# Editing an antibody Fv against an NfeD-like protein

The target was an NfeD-like C-terminal domain-containing protein from Clostridiaceae.

Target sequence: MPLKKFFKKLVLSMEETKDNGYVAAKPGLKDLTGKTGVAKTTLRPAGTAIIDGEPVDVVTLGEFLEAGTAIVVTSVEGMRVIVKEQ

Starting Fv, numbered sequentially along each chain: VH: QVQLVESGGGVVRPGRSLRLSCAASGFTLGNYEMNWVRQAPGKGLEWVAYISPTIGTKYYRDSVKGRFTISRDDSKNTLYLQMNSLRTEDTAVYYCARDELIEITDYFYEPIMAVWGLGTTVTVSS VL: DIVMTQSPLSLSVTPGEPASISCRSSQSLVGSRGINYLDWYLQKPGHSPQLLIYLASNRASGVPDRFSGSGSGTEYTLKISRVEAEDVGVYYCMQLLQYPLTFGQGTKLEIK

Computed backbone of the complex, before any changes:
């Protein structure tokens, strides 16, 4: 799948959740530790990242990360997916 | 039509509790970043609390941390601010605000507080 | 916390005249991509705040083009090219670089 087409599809999904529906929780959150992704929104300290092609609600440990920053999942604590700049 | 309506304000004595509600219509509240912002009489705006979409990661200004709890009930599409151990300096109009995701490029977004409620007044006095 | 300082704290303007409001931050609000994390709000008398300008220079939906924002780093300016009666209220800058989000003290605009 071309990268630009993938991001456009994801953008439409985010826009649809703005007006309609609950975004379903992703199974296996603890399996995300060590995975990399990209901040989809600015994180100050929370927001959305793309990890393995899926939108994930993420949080930093207090650092500000601009949208577009490459991130890595450092841990999953309960439902919190904690990330840092890669 | 997107709308936010706060309620639950009132006059209470110091040390008491109130729960504010922010009823959302026209959108699913749990899919958005939400904030509480307050304004003391004759004063400026002060950010109070934040809750992230879905999982509900929470963040508070220091002066309310441990006393206030932001939460939401997805079945009622309603945001809450539970305010305990109220002090006179908590006297304010309280607004809920929803972030809008503004596209800065084809693929990246910035959350901006663009949608505000009508406000509800809390007065804490002896 | 990032301290936001506005000047002037009040303005009295004849309709049709320009107005300018300054906002200074205690630290730079510019990110690594050149984005200035500074918003402007207007609170009309008896109303809740409304977004005017986001990220220093972008007008929010429905905001007339007589409003403009500029600046970078620690210095930002909101300009109204020709003040109208409906522009009366209190203007706030706000930084959105980090929590806690912090506002300037407000600038009250009145018609002379």
């Amino acid at each position: 799948m071309p990268l630009k087409k993938f991001f456009k599809k994801l953008v439409l999904s985010m826009e649809e959740t703005k007006d309609n529906g609950y975004v379903a929780a992703k199974p296996g959150l603890k399996d995300l530790t060590g995975k990399t992704g990209v901040a989809k929104t600015t994180l100050r300290p929370a927001g959305t990242a793309i990890i393995d092609g899926e939108p994930v609600d993420v949080v930093t440990l207090g650092e500000f990360l601009e949208a577009g920053t490459a991130i890595v999942v450092t841990s999953v604590e309960g439902m919190r997916v904690i990330v840092k700049e890669q | 039509q997107v709308q936010l309506v706060e309620s639950g304000g009132g006059v209470v004595r110091p040390g008491r509790s109130l729960r504010l509600s922010c009823a959302a219509s026209g959108f699913t509240l749990g899919n958005y970043e939400m904030n509480w912002v307050r304004q003391a009489p004759g004063k400026g705006l002060e950010w109070v609390a934040y809750i992230s979409p879905t999982i509900g990661t929470k963040y508070y200004r220091d002066s309310v941390k441990g006393r206030f709890t932001i939460s939401r009930d997805d079945s009622k599409n309603t945001l809450y601010l539970q305010m305990n151990s109220l002090r006179t300096e908590d006297t304010a109009v309280y607004y809920c605000a929803r972030d809008e995701l503004i596209e800065i490029t084809d693929y990246f977004y910035e959350p901006i507080m663009a949608v505000w409620g009508l406000g509800t007044t809390v007065t804490v006095s002896s | 916390d990032i301290v936001m300082t506005q000047s002037p704290l009040s303005l009295s303007v004849t309709p049709g005249e320009p107005a300018s409001i300054s906002c200074r931050s205690s630290q730079s609000l510019v990110g690594s991509r050149g984005i200035n994390y500074l918003d402007w709000y207007l609170q009309k008398p008896g109303h809740s705040p409304q977004l005017l300008i986001y990220l220093a220079s972008n007008r929010a939906s429905g905001v007339p083009d007589r409003f403009s924002g500029s600046g970078s780093g620690t210095e930002y300016t909101l300009k109204i090219s020709r003040v109208e009666a409906e522009d009366v209220g209190v203007y706030y800058c706000m930084q959105l670089l980090q929590y806690p989000l912090t506002f300037g003290q407000g600038t009250k605009l009145e018609i002379k």

All complexes described here were modelled, and every binding outcome is a prediction rather than a measurement.

## 1. VH P53N/VL R33E

The first design replaced a CDR-H2 proline with asparagine and reversed a charge in CDR-L1. Neither old residue had assignable contacts, because the starting Fv could not be placed reliably on the target. Predicted binding was weaker. The variant's placement was uncertain too, leaving no structural explanation, and the starting Fv remained the current lead.

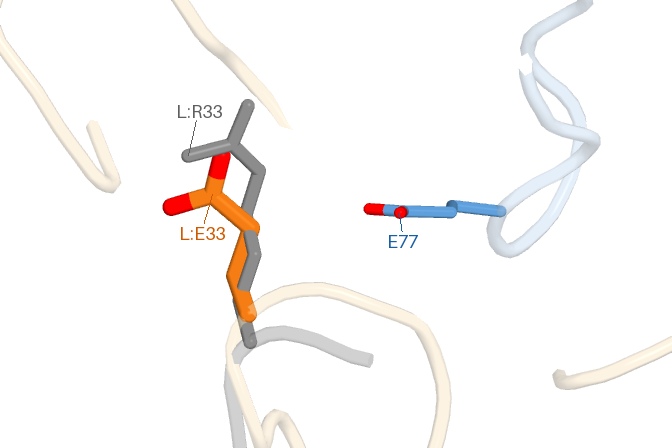
VL R33E near target Glu77, with the old side chain in gray, the new one in orange and target residues in blue. The close-ups each come from a single predicted structure, whose polar contacts are dashed; the text follows the consensus of the predictions, so the two can differ.

## 2. VH I55R/VL R33N

Here CDR-H2 gained an arginine while CDR-L1 lost one, again at positions with no known partners. The pair was predicted to be deleterious and was dropped. No dependable binding mode emerged to suggest why.

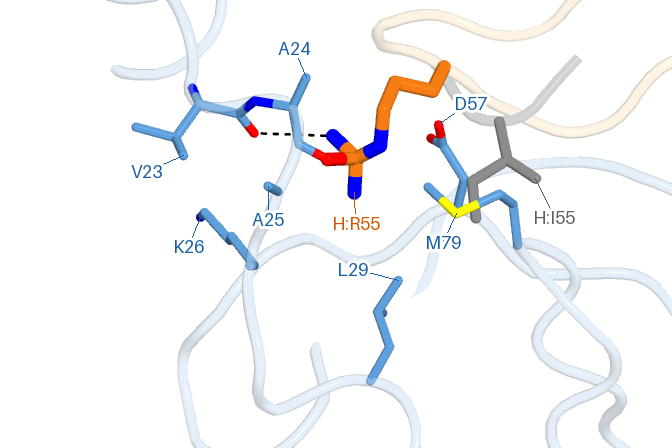
VH I55R with target residues including Lys26, Leu29, Asp57 and Met79.

## 3. VL R33K

VL Arg33, still without defined contacts, became lysine, keeping its positive charge. The modelled interaction got stronger, and this design became the current lead. The Fv now had a well-defined position, with VL Lys33 against target Glu66 and Gly68. A cation plausibly suits the neighborhood of that glutamate, but charge alone cannot explain lysine's advantage over arginine.

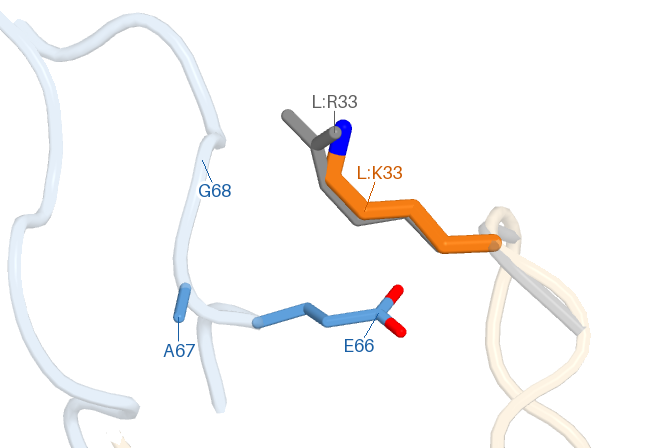
VL R33K beside target Glu66, Ala67 and Gly68.

## 4. VH F108Y/VL L96N

VH Phe108, in CDR-H3, lay across target Val38, Ala39, Lys40, Ala67 and Gly68. VL Leu96, in CDR-L3, rested against target Arg44 and hydrogen-bonded to it through the backbone. Making both more polar was predicted to destabilize the complex severely. The Fv lost its defined placement, perhaps because burying a hydroxyl or amide was costly, although the two effects could not be separated.

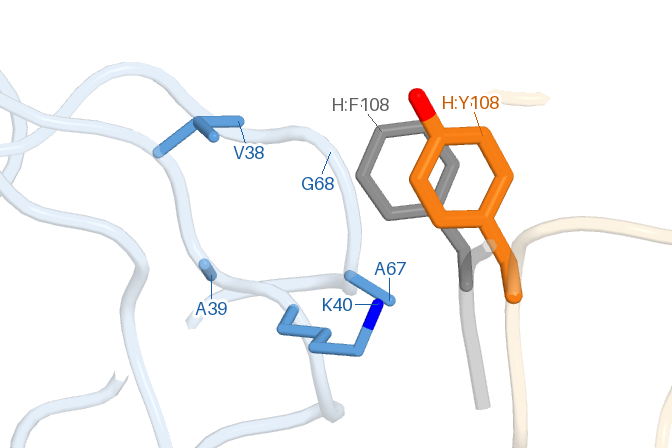
VH F108Y with target Val38, Ala39, Lys40, Ala67 and Gly68.

## 5. VH F108L/VH Y109D

This design exchanged adjacent CDR-H3 aromatics for leucine and aspartate. VH Phe108 covered the patch around target Val38, while VH Tyr109 made main-chain hydrogen bonds with target Lys40 and Thr42 and leaned on that lysine. Predicted binding was much weaker, with no trustworthy arrangement to inspect. Losing both rings may have removed packing that supported the backbone pairing.

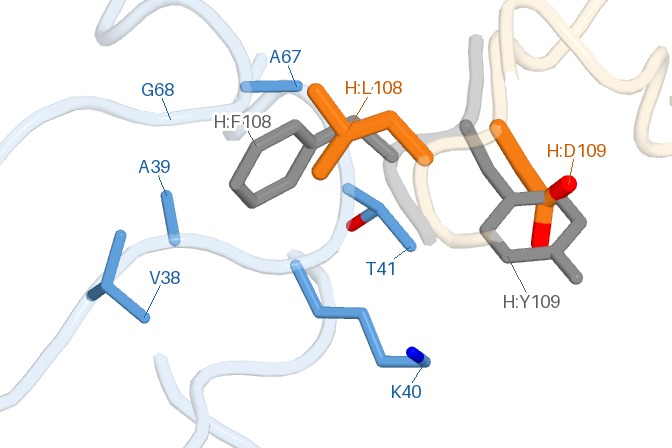
VH F108L/VH Y109D with target Val38 to Thr41, Ala67 and Gly68.

## 6. VL I35V/VL L96G

VL Ile35, which only grazed target Glu66, lost a methyl group, and VL Leu96, beside target Arg44, lost its whole side chain. Together the edits were predicted to be damaging. New contacts could not be assigned, but glycine may have loosened the stretch of CDR-L3 backbone that bonded to the arginine.

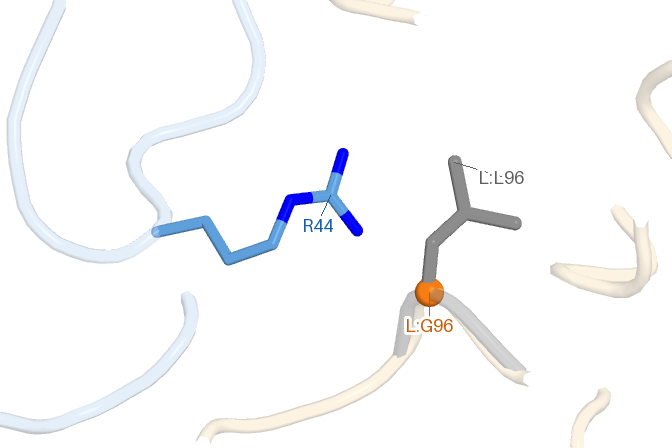
VL L96G beside target Arg44.

## 7. VH L101H/VH F108D

Histidine replaced VH Leu101, which touched target Thr41, and aspartate replaced VH Phe108 on the patch around target Val38. The modelled interaction got weaker, and its geometry became uncertain. A carboxylate is probably a poor match for that largely nonpolar surface, even with target Lys40 nearby, though the histidine may also have contributed.

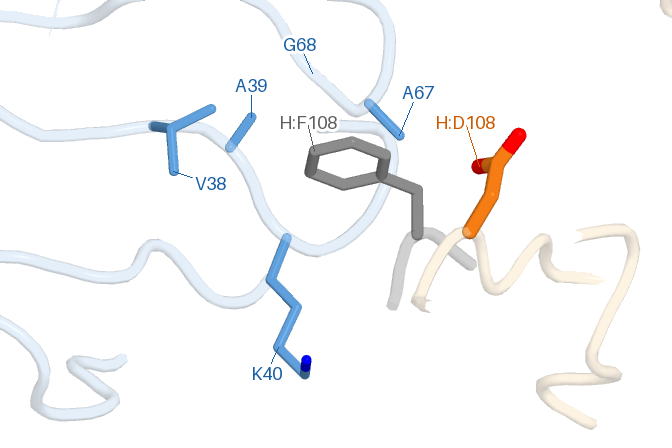
VH F108D with target Val38, Ala39, Lys40, Ala67 and Gly68.

## 8. VH Y50D/VH Y109T

VH Tyr50, in marginal contact with target Ala46, became aspartate, and VH Tyr109, paired with the backbone of target Lys40 and Thr42, became threonine. This combination was predicted to be strongly deleterious. Without a reliable complex the cause stayed speculative: aspartate may have disturbed packing beneath CDR-H2, or threonine may have reshaped CDR-H3.

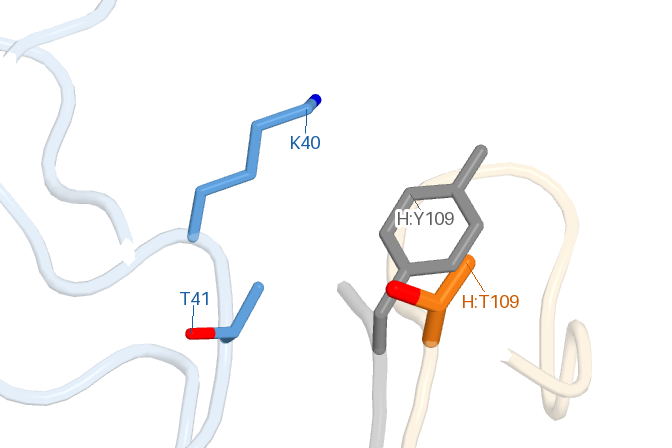
VH Y109T beside target Lys40 and Thr41.

## 9. VH E110A

VH Glu110 formed a salt bridge with target Arg44 and both touched and hydrogen-bonded to target Thr42. Trimming it to alanine was predicted to be highly damaging, and the Fv no longer settled into a clear position. Alanine can make neither polar bond, so this single edit suggested that the carboxylate anchored CDR-H3.

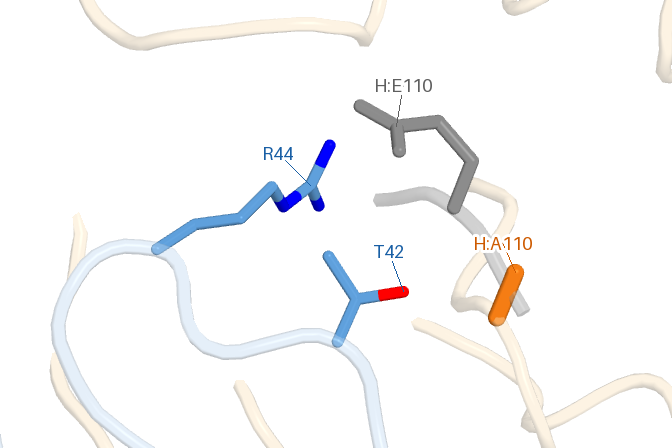
VH E110A with target Thr42 and Arg44.

## 10. VL Y37W/VL L96I

Tryptophan replaced VL Tyr37, which sat against target Phe64 and Glu66 and hydrogen-bonded to the latter. Isoleucine replaced VL Leu96 beside target Arg44. Predicted binding was far weaker, so the current lead still carried only VL R33K. The new contacts were unresolved. Tryptophan is bulkier and lacks the hydroxyl, while isoleucine branches closer to the backbone, and either could have spoiled the fit.

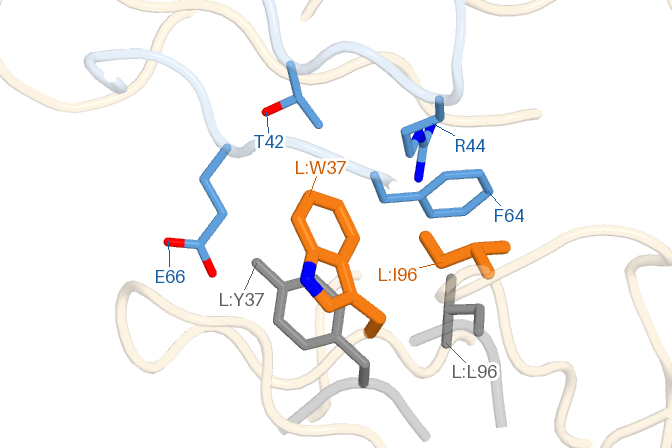
VL Y37W/VL L96I with target Thr42, Arg44, Phe64 and Glu66.

## 11. VH Y59F/VH Y109E

VH Tyr59, resting on target Pro45, lost its hydroxyl, and VH Tyr109, alongside target Lys40, became glutamate. The result was predicted to be neutral, and the current lead stood. VH Glu109 kept the main-chain bonds to target Lys40 and Thr42 and added a salt bridge to the lysine, whereas VH Phe59 had no persistent contact. A gain and a loss may have cancelled. The backbone pairing evidently did not require an aromatic side chain.

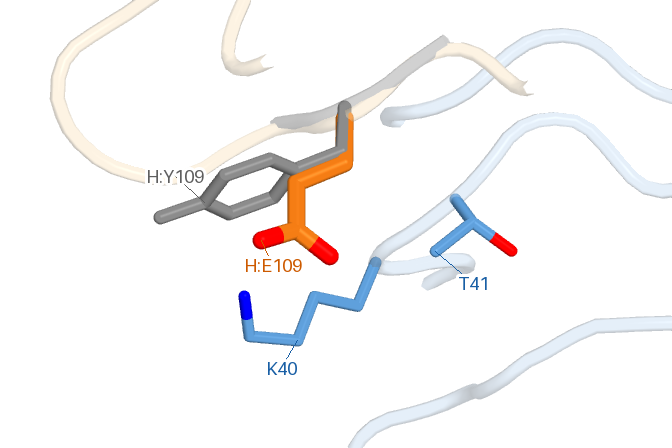
VH Y109E beside target Lys40 and Thr41.

## 12. VH T54R/VL L97I

VH Thr54, in CDR-H2, only brushed target Lys18 and Asp57, while VL Leu97, in CDR-L3, lay against target Phe64. With arginine and isoleucine in their respective places, the modelled interaction got much stronger, and both edits entered the current lead. VH Arg54 reached target Asp57, packing against it and forming a salt bridge, and VL Ile97 kept the phenylalanine contact. The new charge pair seemed the likelier source of the gain, though this design did not isolate it.

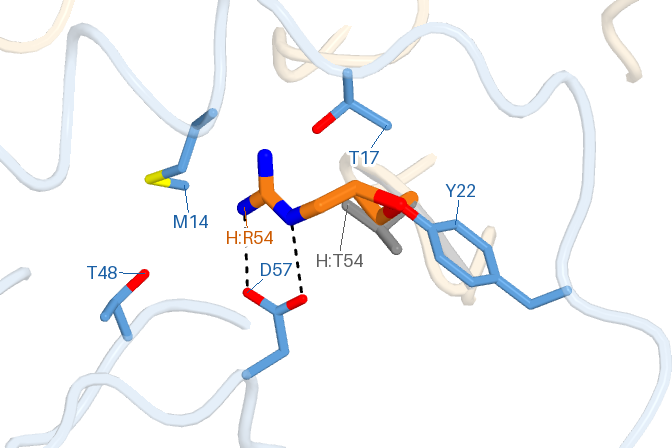
VH T54R with target Met14, Thr17, Tyr22, Thr48 and Asp57.

## 13. VL S32K/VL Y99L

Lysine replaced VL Ser32, whose backbone and side chain both hydrogen-bonded to target Glu66. Leucine replaced VL Tyr99, which lay on target Arg44 and Pro45. The pair was predicted to be beneficial and was carried forward. VL Lys32 retained the backbone bond and gained a salt bridge with target Glu85. VL Leu99 scarcely reached the tyrosine's former partners, and VH Pro111 lost a backbone hydrogen bond to target Arg44. Better charge complementarity around CDR-L1 may have outweighed those losses.

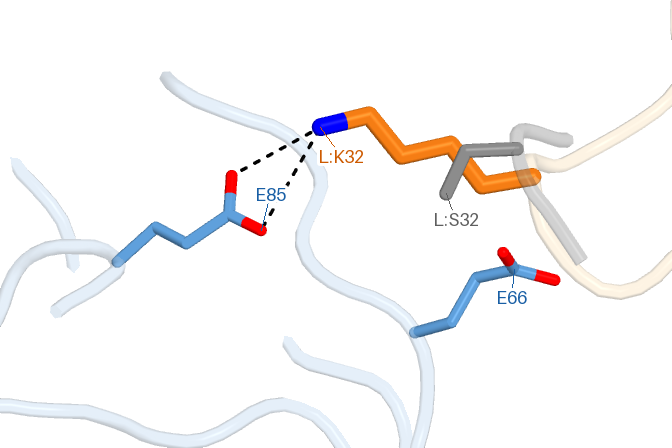
VL S32K with target Glu66 and Glu85.

## 14. VH E110D

VH Glu110, the partner of target Thr42 and Arg44, was shortened by one methylene. The edit was predicted to be tolerated, with no clear gain, and was not kept. Aspartate preserved the hydrogen bond and salt bridge but gave up packing on the threonine. The Fv shifted, bringing VH Tyr50, Arg54 and Leu101 against target Ala46, Leu10 and Leu3, respectively. Set beside the alanine result, this implied that the carboxylate mattered more than its reach.

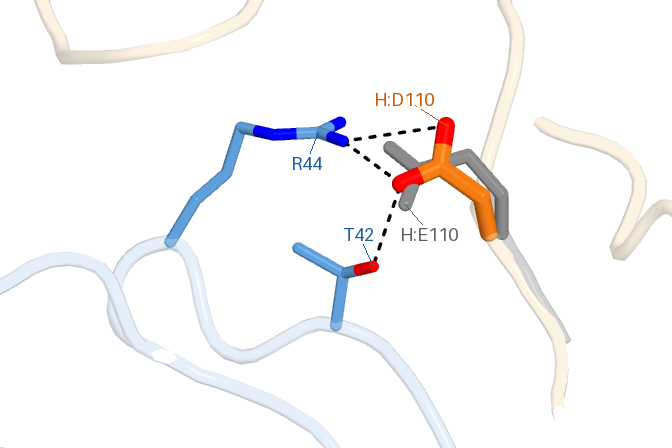
VH E110D with target Thr42 and Arg44.

## 15. VH R54T/VL K33R

Two positions reverted to their starting residues: VH Arg54, which bridged to target Asp57, and VL Lys33, which touched target Glu66 and Gly68 and made a backbone hydrogen bond to the former. This was predicted to destabilize the complex greatly, and the current lead was retained. The Fv moved, with VH Tyr109 meeting target Leu3 and VH Thr54 finding no lasting partner. VL Arg33 kept the lysine's contacts and added hydrogen bonds to the backbone of target Ala67 and Gly68. The lost salt bridge was therefore the more visible explanation, but lysine had already outperformed arginine in design 3, so both reversions may have mattered.

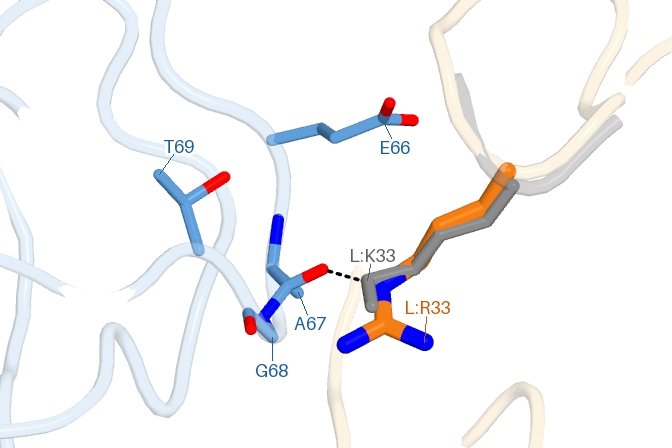
VL K33R with target Glu66, Ala67, Gly68 and Thr69.

## The best design and what the predictions favored

Design 13 was the best overall, with far stronger predicted binding than the starting Fv. It carried VH T54R and VL S32K/R33K/L97I/Y99L.

Final sequence: VH: QVQLVESGGGVVRPGRSLRLSCAASGFTLGNYEMNWVRQAPGKGLEWVAYISPRIGTKYYRDSVKGRFTISRDDSKNTLYLQMNSLRTEDTAVYYCARDELIEITDYFYEPIMAVWGLGTTVTVSS VL: DIVMTQSPLSLSVTPGEPASISCRSSQSLVGKKGINYLDWYLQKPGHSPQLLIYLASNRASGVPDRFSGSGSGTEYTLKISRVEAEDVGVYYCMQLIQLPLTFGQGTKLEIK

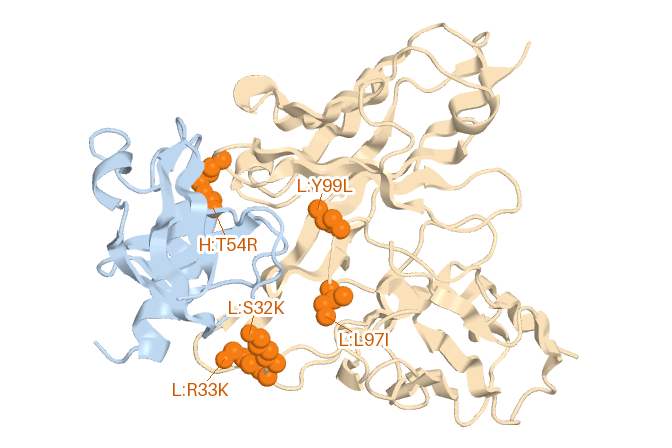
The whole final complex, with the target in pale blue, the Fv in pale orange and side chains that differ from the start as orange spheres.

In CDR-H3, the predictions favored phenylalanine at VH 108 over the patch around target Val38, and a carboxylate at VH 110 for target Thr42 and Arg44. Between them, VH 109 paired with the target backbone as either tyrosine or glutamate.

Around that core, they favored positive side chains facing target acids: VH Arg54 at Asp57, VL Lys32 at Glu85 and VL Lys33 beside Glu66. VL Tyr37 and Ile97 covered target Phe64, and VL Leu96 supported target Arg44.

The clearest thing to avoid was removing the acid at VH 110. Predicted binding also fell in every design that replaced VH Phe108, VH Arg54, VL Tyr37 or VL Leu96, or put aspartate or threonine at VH 109, although those edits always came with another and their individual costs remained unknown.